Fitting a nanobody to heat shock protein 15

A protein surface that mixes charged and nonpolar groups makes competing demands on a binder. Nonpolar side chains benefit from being covered, while charged ones resist losing their water unless a polar partner replaces it. The site considered here, on heat shock protein 15, is such a surface, with leucine and tyrosine lying among lysine, aspartate and glutamate. The binder is a nanobody of 118 residues. All structures and outcomes below are computed predictions of the interface, not measurements.

Target sequence: MRIDKYLWCVRYYKTRNIATEACKKGHIRINGEAAKASKEVFPQDKIQIRKDQITYEIVVNDLPESRVGAKLVDLYRTDNTPPEAFEQAQAQQQAQEYYRKKGEGRPTKKDRRELEQFLENE

Starting nanobody: EVQLVESGGGLVQPGGSLTLSCAASGSDISTYREAWYRQAPGKKRELVAGISSDGETEYADSVKGRFTISRDNAKNSVYLQMNSLRAEDTAVYYCAVIDPIRTKEKHWGQGTLVTVSS

This is the structural model for those sequences.
């Protein structure tokens, strides 16, 4: 089955077309290699999905015949995304709110350096 | 650790019915995803039916309308009702459960053989 269909079936994307576009943008890797939308997926393949500032890491368990109900996707894939990926996305969101509170307008180069120190402190 | 024991397999004629049972012990599976798989000789294991903790179900197209998955939380058990059995349903049937939160690992039973033959 095609990787773009698989990702839609297991609900990483709302439509197959969105999944196809994610492949074209280089957001999808199979076993470490960038995947075209037509690349075939097999059980035990490891897939990386760059979406919404998170890099999901999943393992293919089984190939679905159609789009799977949200509560049953765990039968077809295992999500092994490190907790750090979610924490990094949350920290970046908090940094954006930090700049909004500090002032209105574009962040400067100085603001970016301060943000990097803030996020790396700890 | 959860342990799964299947029962109810056997020899049945085409058009017949069987009920498979899967009893879980060691953990309460009421919040788990629960499923039945099967493996025929020389073929890969395939999903037959799945059920979520709130009762949403999914079936392989080959068994839709003939098989029904169910759960009984009071007995910590999963069932597969198989009707209108065909020769191609001959396989070892496995119960599986997934804790979607803690381990995310699939736990398997030992399997029960179903033979559909004249």
């Amino acid at each position: 089955m095609r990787i773009d269909k698989y990702l839609w079936c297991v609900r990483y994307y709302k439509t197959r077309n969105i999944a196809t576009e994610a492949c074209k943008k280089g957001h999808i890797r199979i076993n470490g290699e960038a995947a075209k939308a037509s690349k075939e997926v097999f059980p035990q393949d490891k897939i990386q999905i760059r979406k919404d500032q998170i890099t999901y890491e999943i393992v293919v368990n089984d190939l679905p015949e159609s789009r799977v109900g949200a509560k049953l996707v765990d039968l077809y894939r295992t999500d092994n995304t490190p907790p750090e990926a979610f924490e990094q996305a949350q920290a970046q969101q908090q940094a954006q709110e930090y700049y909004r509170k500090k002032g209105e307008g574009r962040p400067t180069k100085k603001d970016r350096r301060e943000l990097e120190q803030f996020l790396e402190n700890e | 650790e959860v342990q799964l024991v299947e029962s109810g397999g056997g020899l049945v004629q085409p058009g017949g019915s069987l009920t498979l049972s899967c009893a879980a012990s060691g953990s309460d599976i009421s919040t788990y995803r629960e499923a039945w798989y099967r493996q025929a000789p020389g073929k890969k294991r395939e999903l037959v039916a799945g059920i979520s903790s709130d009762g949403e179900t999914e079936y392989a197209d080959s068994v839709k309308g003939r098989f029904t998955i169910s759960r009984d939380n009071a007995k910590n058990s999963v069932y597969l009702q198989m009707n209108s059995l065909r020769a191609e349903d001959t396989a070892v049937y496995y119960c599986a459960v997934i804790d979607p939160i803690r381990t995310k690992e699939k736990h398997w039973g030992q399997g029960t053989l179903v033979t559909v033959s004249s």

Residues are numbered sequentially along each chain, not by an antibody scheme. In the binder's first recognition loop, CDR1, Arg33 meets target Lys71 and Asp74, and Ala35 lies against target Leu75. In CDR2, Ser52 rests on target Lys71 and Leu72, Asp54 forms a salt bridge with that lysine, and Glu58 meets target Val68 and Tyr76. Framework Leu47 covers target Leu75 and Tyr76, while framework Asp61 meets target Glu65. From CDR3, Ile98 contacts target Asp74 and Leu75, Lys104 hydrogen-bonds to the backbone of target Asp79, and Lys106 pairs with target Asp62. Each round is compared with the working design, the best sequence up to that point.

In round 1, predicted binding to the target, given the mutation Arg33Ile, rises sharply. The arginine lies along target Lys71, hydrogen-bonds to its backbone and forms a salt bridge with target Asp74. Isoleucine gives all of this up and settles against target Leu72 and Leu75. Covering these leucines is probably worth more than polar bonds that must compete with water. Ile33 enters the working design.

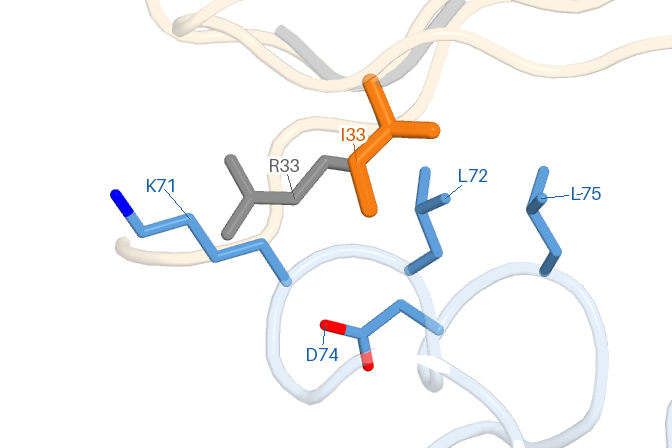
Arg33Ile, with the old side chain in gray, the new one in orange, and target Lys71, Leu72, Asp74 and Leu75 in blue. Only one of the repeated predictions is pictured each time, with dashes for its possible hydrogen bonds; the text counts only contacts that most of the models share.

Given Ile33Gln and Glu58Tyr in round 2, the expected binding is greatly diminished. In the working design, Ile33 covers target Leu72 and Leu75, and Glu58 now lies against Leu72 while hydrogen-bonding to target Tyr76. The variant cannot be placed reliably on the target, so its contacts are unknown. A polar amide may suit the leucines poorly, but this round cannot separate the mutations. Neither is kept.

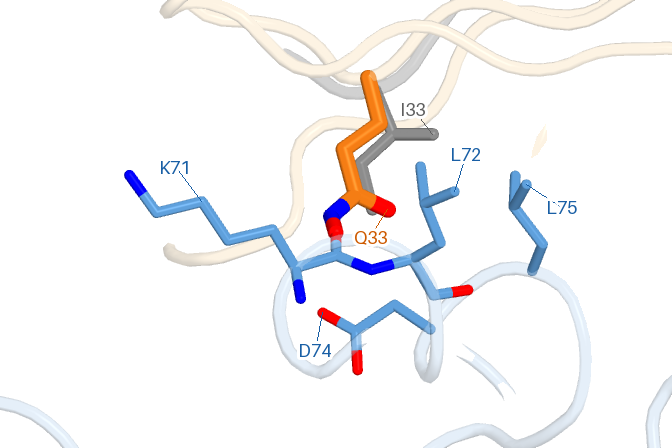
Ile33Gln beside target Lys71, Leu72, Asp74 and Leu75.

The thing to know about Ile33Met, in round 3, is that it greatly weakens the predicted interaction. Methionine still reaches target Leu72 and Leu75 and adds Asp74, while binder Glu56 gains contact with target Lys71. The contacts alone therefore do not explain the loss. Possibly the compact, branched isoleucine fits better than a long, flexible chain that must be immobilized on binding. Ile33 stays.

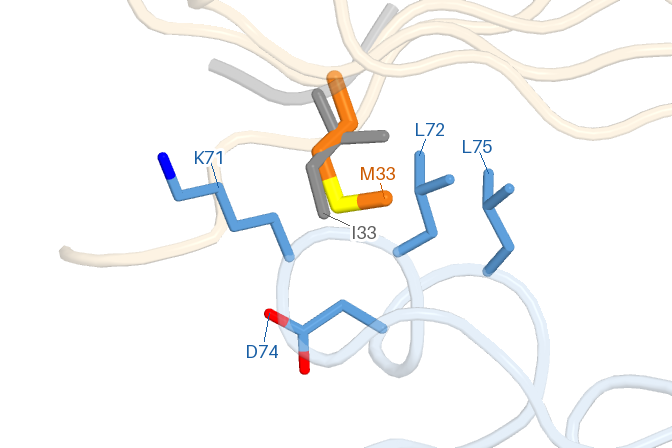
Ile33Met with target Lys71, Leu72, Asp74 and Leu75.

With Gly50Ala and Ser52Leu in round 4, the binder is predicted to hold the target far less firmly. Both positions are in CDR2, where Gly50 grazes target Leu72 and Leu75 and Ser52 sits against target Lys71 and Leu72. No dependable arrangement of the complex emerges for the variant. Both mutations add bulk close to the target, so either could cause crowding, and both are set aside.

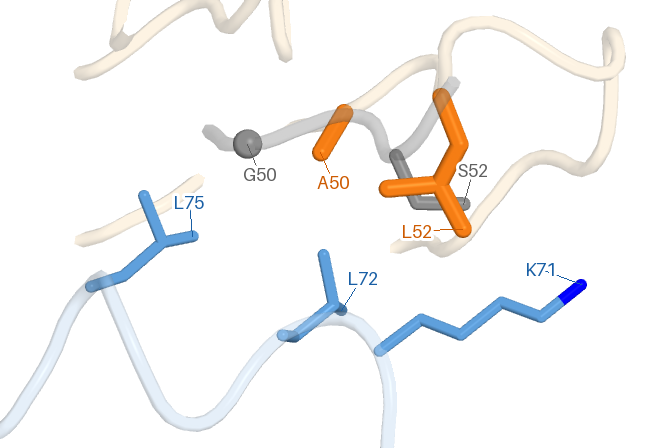
Ser52Leu and Gly50Ala near target Lys71, Leu72 and Leu75.

Introduce Ser52Ala, as round 5 does, and the result is no appreciable shift in computed binding. Alanine rests on target Lys71 and Leu72 just as serine does. The two side chains differ only by a hydroxyl group, which thus appears to contribute little here. The working design retains Ser52.

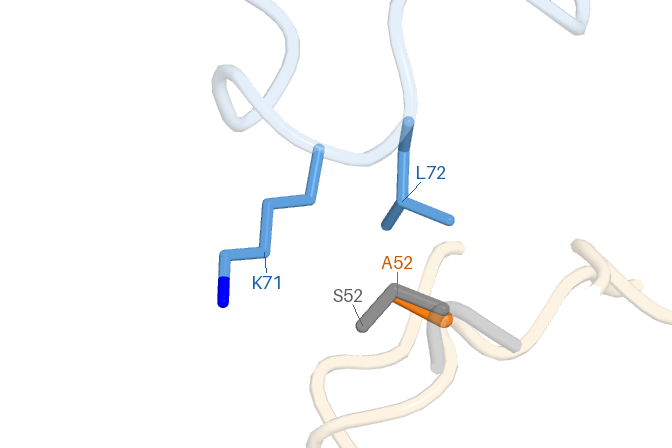
Ser52Ala beside target Lys71 and Leu72.

In round 6, modelled binding, given Ile51Val, stays about level. This CDR2 residue has only a glancing contact with target Leu72, before and after. Valine is one carbon smaller but also branches at the beta carbon, next to the backbone, and probably fills the same structural role. Ile51 remains.

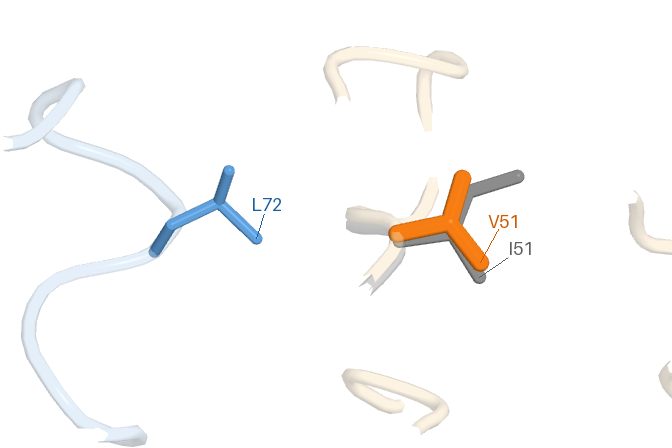
Ile51Val near target Leu72.

Given Ala35Ser and Glu58Tyr in round 7, the prediction is for much poorer binding. Binder position 35 now only brushes target Leu75, whether it holds alanine or serine. Tyr58 loses the glutamate's hydrogen bond to target Tyr76 and merely skims that residue and Leu72, while binder Ile33 also loses its contact with Leu72. These changes cast suspicion on the tyrosine, although the pair alone cannot establish the cause. Neither mutation is carried forward.

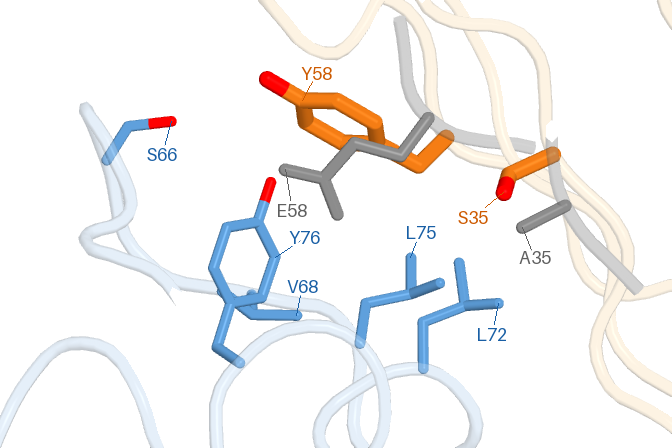
Glu58Tyr and Ala35Ser with target Ser66, Val68, Leu72, Leu75 and Tyr76.

The point to note about Glu58Tyr alone, in round 8, is that it severely weakens the modelled interaction. Where glutamate lies against target Leu72 and bonds to Tyr76, tyrosine leaves the binder without a trustworthy placement. Its large, rigid ring may not fit the available space. This mutation could by itself account for the losses in rounds 2 and 7, so the effects of Gln33 and Ser35 remain unresolved. Glu58 is retained.

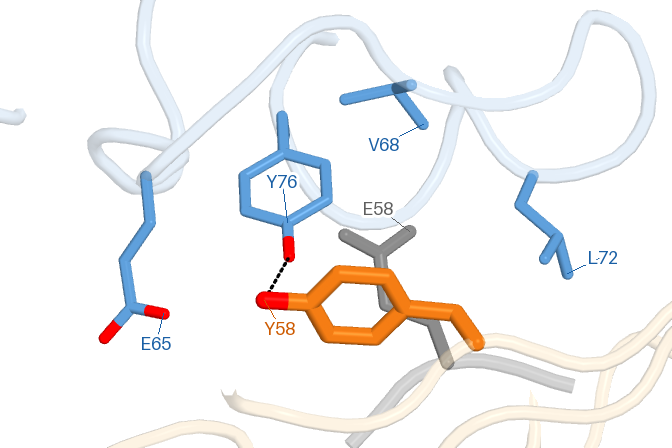
Glu58Tyr among target Glu65, Val68, Leu72 and Tyr76.

With Gly50Val in round 9, the binder is expected to grip the target much less firmly. Glycine lies just within reach of target Leu72 and Leu75, whereas the valine variant has no well-defined position on the target. A branched side chain may keep the surfaces apart, or may disturb a backbone shape that glycine permits. Gly50 stays.

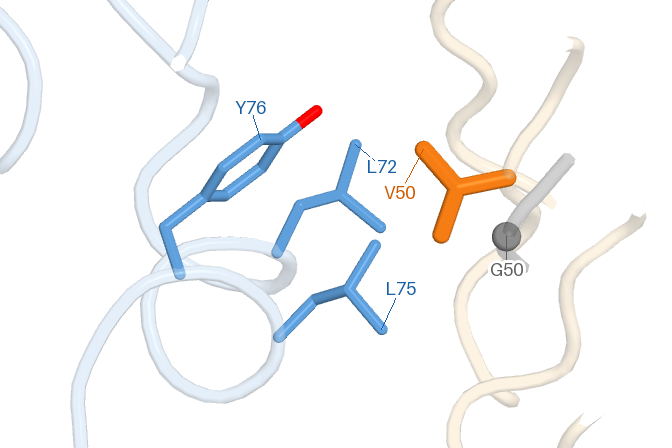
Gly50Val near target Leu72, Leu75 and Tyr76.

Introduce Ile98Asn in round 10 and what follows is a decline in predicted binding. The CDR3 isoleucine lies against target Asp74 and Leu75, but asparagine keeps only a faint contact with Asp74. Binder Ile33 also slips off target Leu72. An amide is probably a poor substitute for hydrocarbon as a cover for Leu75, and the working design keeps Ile98.

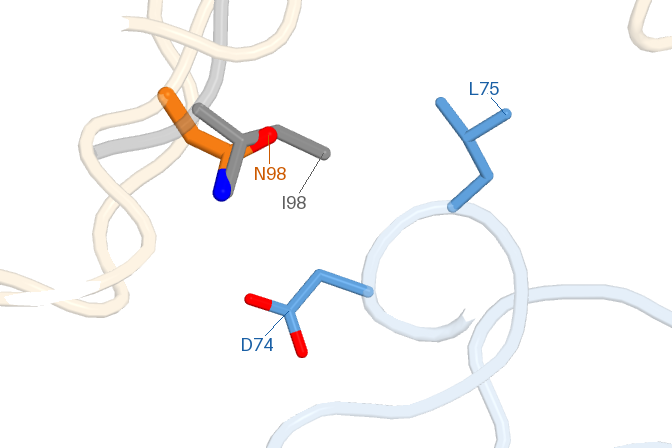
Ile98Asn beside target Asp74 and Leu75.

In round 11, computed binding, given Ile51Phe, drops. Phenylalanine, like isoleucine, hardly reaches target Leu72, but binder Leu47 loses its contact with target Leu75. The effect may be indirect, with the bulky ring shifting nearby parts of the nanobody that face the target. The mutation is not kept.

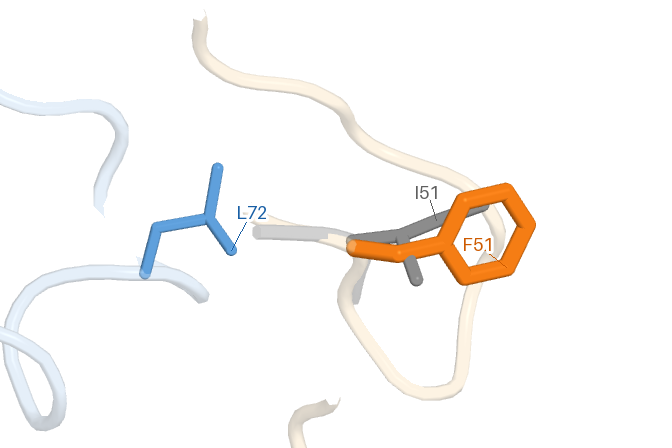
Ile51Phe with target Leu72.

Given Ile51Met in round 12, the expected binding is diminished. The marginal contact with target Leu72 is unchanged, so the interface offers no direct explanation. Since valine is tolerated while phenylalanine and methionine are less so, a beta-branched residue may best support the shape of CDR2. Ile51 again remains.

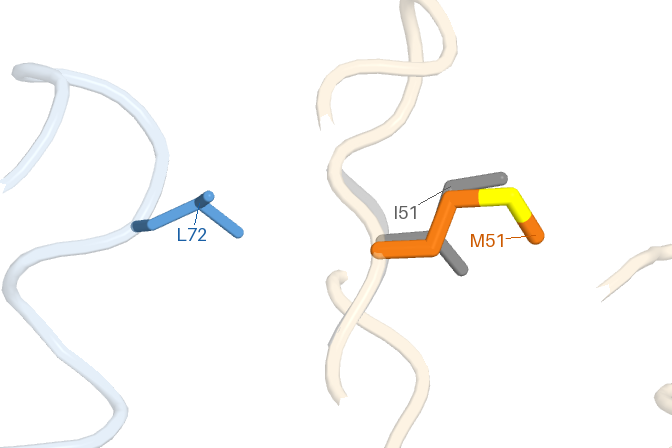
Ile51Met near target Leu72.

The thing to know about Glu58Leu, in round 13, is that it strengthens the predicted interaction. Leucine surrenders the hydrogen bond to target Tyr76, keeps the contact with Leu72 and adds Leu75. It plausibly extends the nonpolar cover over these leucines while removing a charge from their edge. The earlier tyrosine result suggests that size and shape matter as well. Leu58 joins Ile33 in the working design.

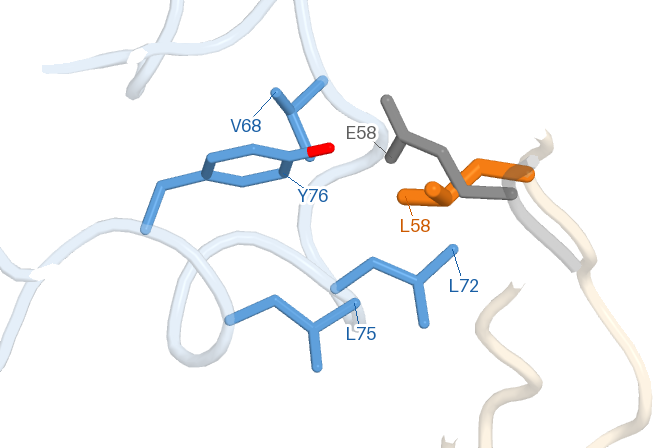
Glu58Leu among target Val68, Leu72, Leu75 and Tyr76.

With Asp28Thr and Pro100Val in round 14, the binder is predicted to hold the target about as firmly as before. Position 28, in CDR1, makes no lasting contact with the target as either residue. In CDR3, valine rests against target Asp74, which proline only grazes. A nonpolar contact with an aspartate may simply be worth little. Neither mutation is adopted from this round.

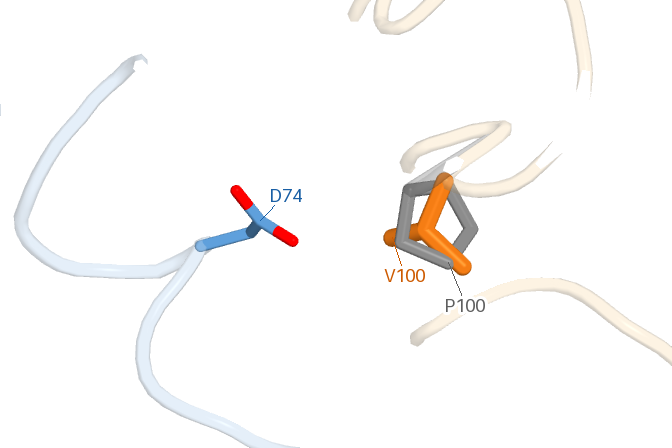
Pro100Val beside target Asp74.

Introduce Ser52Lys in round 15 and the result is a steep decline in modelled binding. Serine fits against target Lys71 and Leu72, but the lysine variant yields no reliable complex. A long, positive side chain could both crowd this spot and repel Lys71, a reading consistent with the tolerance of small, neutral alanine. Ser52 stays.

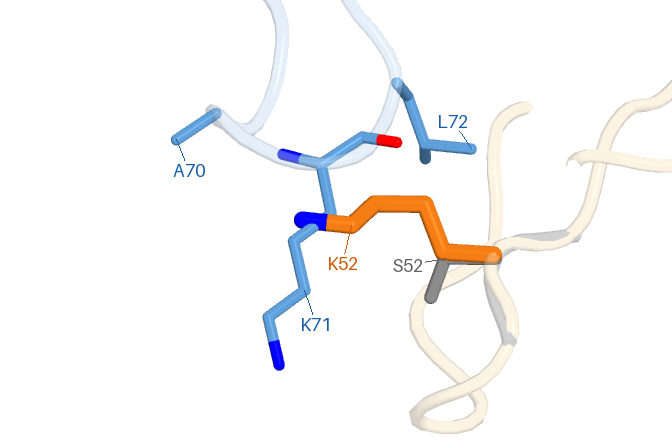
Ser52Lys, laid onto the earlier design's pose, with target Ala70, Lys71 and Leu72.

In round 16, predicted binding, given Pro100Val and Lys106Phe, rises. Val100 again turns a light touch on target Asp74 into a closer contact. Lys106, despite its salt bridge in the starting design, has no steady partner by this stage, whereas phenylalanine lies against target Asn61 and Leu75. The ring probably helps by covering more of Leu75, although this round does not isolate it. Both CDR3 mutations enter the working design.

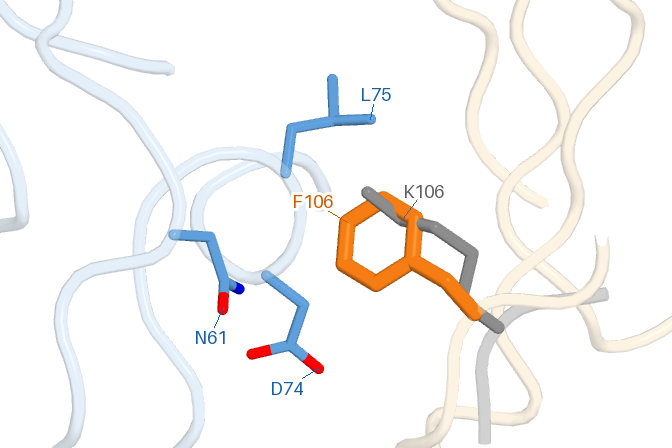
Lys106Phe with target Asn61, Asp74 and Leu75.

Given Gly50Arg in round 17, the expected binding is greatly reduced. Glycine's slight contacts with target Leu72 and Leu75 give way to a complex too uncertain to interpret. Arginine would bring both bulk and charge toward the leucines. Because uncharged valine also fares badly, lack of room is the simpler inference. Gly50 is retained.

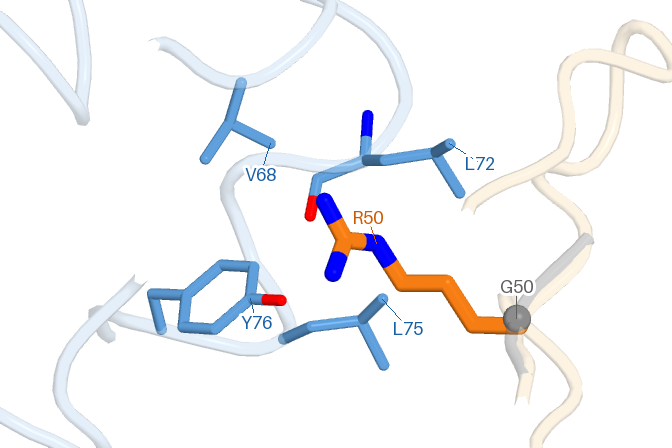
Gly50Arg, laid onto the earlier design's pose, with target Val68, Leu72, Leu75 and Tyr76.

The point to note about Val100Pro, in round 18, is that it leaves the computed interaction essentially unchanged. The restored proline only skims target Asp74, where valine sits closely. Binder Leu47 also loses contact with target Leu75, and binder Ile98 with Asp74, at no evident cost. Since Phe106 is still present, the gain in round 16 appears to belong mainly to it. With no improvement from the reversal, Val100 stays.

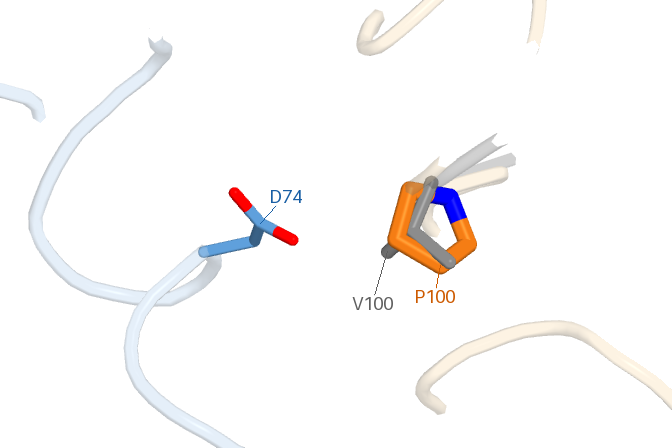
Val100Pro beside target Asp74.

The best design overall is that of round 16, which carries Arg33Ile, Glu58Leu, Pro100Val and Lys106Phe. Its interface is modelled with confidence, and its predicted binding is far better than that of the start.

Final nanobody: EVQLVESGGGLVQPGGSLTLSCAASGSDISTYIEAWYRQAPGKKRELVAGISSDGETLYADSVKGRFTISRDNAKNSVYLQMNSLRAEDTAVYYCAVIDVIRTKEFHWGQGTLVTVSS

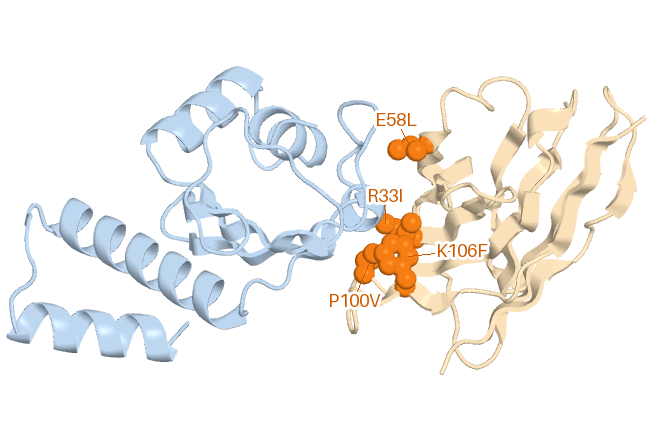
The whole final complex, with the target in pale blue, the binder in pale orange and the side chains that differ from the start as orange spheres.

The predictions favor a binder that covers target Leu72, Leu75 and Tyr76 with nonpolar side chains of suitable shape. Isoleucine at binder position 33 spans the leucines and gives the largest gain. Leucine at 58 lies against Leu72 and Tyr76 in the final complex, while binder Leu47, Ile98 and Phe106 gather around Leu75. Polar contacts persist around this patch: binder Asp54 pairs with target Lys71, binder Lys104 bonds to the backbone of target Asp79, and the backbone of binder Asp61 bonds to target Glu65 despite their like charges. No round tests these polar residues.

The predictions also favor glycine at binder position 50, a beta-branched isoleucine or valine at 51 and a small serine or alanine at 52, while position 100 accepts proline or valine. They disfavor arginine or methionine at 33, valine or arginine at 50, phenylalanine or methionine at 51, lysine at 52, tyrosine at 58 and asparagine at 98. Nonpolar character is expected to help where a side chain fits against the target's leucines, provided that the small residues of CDR2 stay small.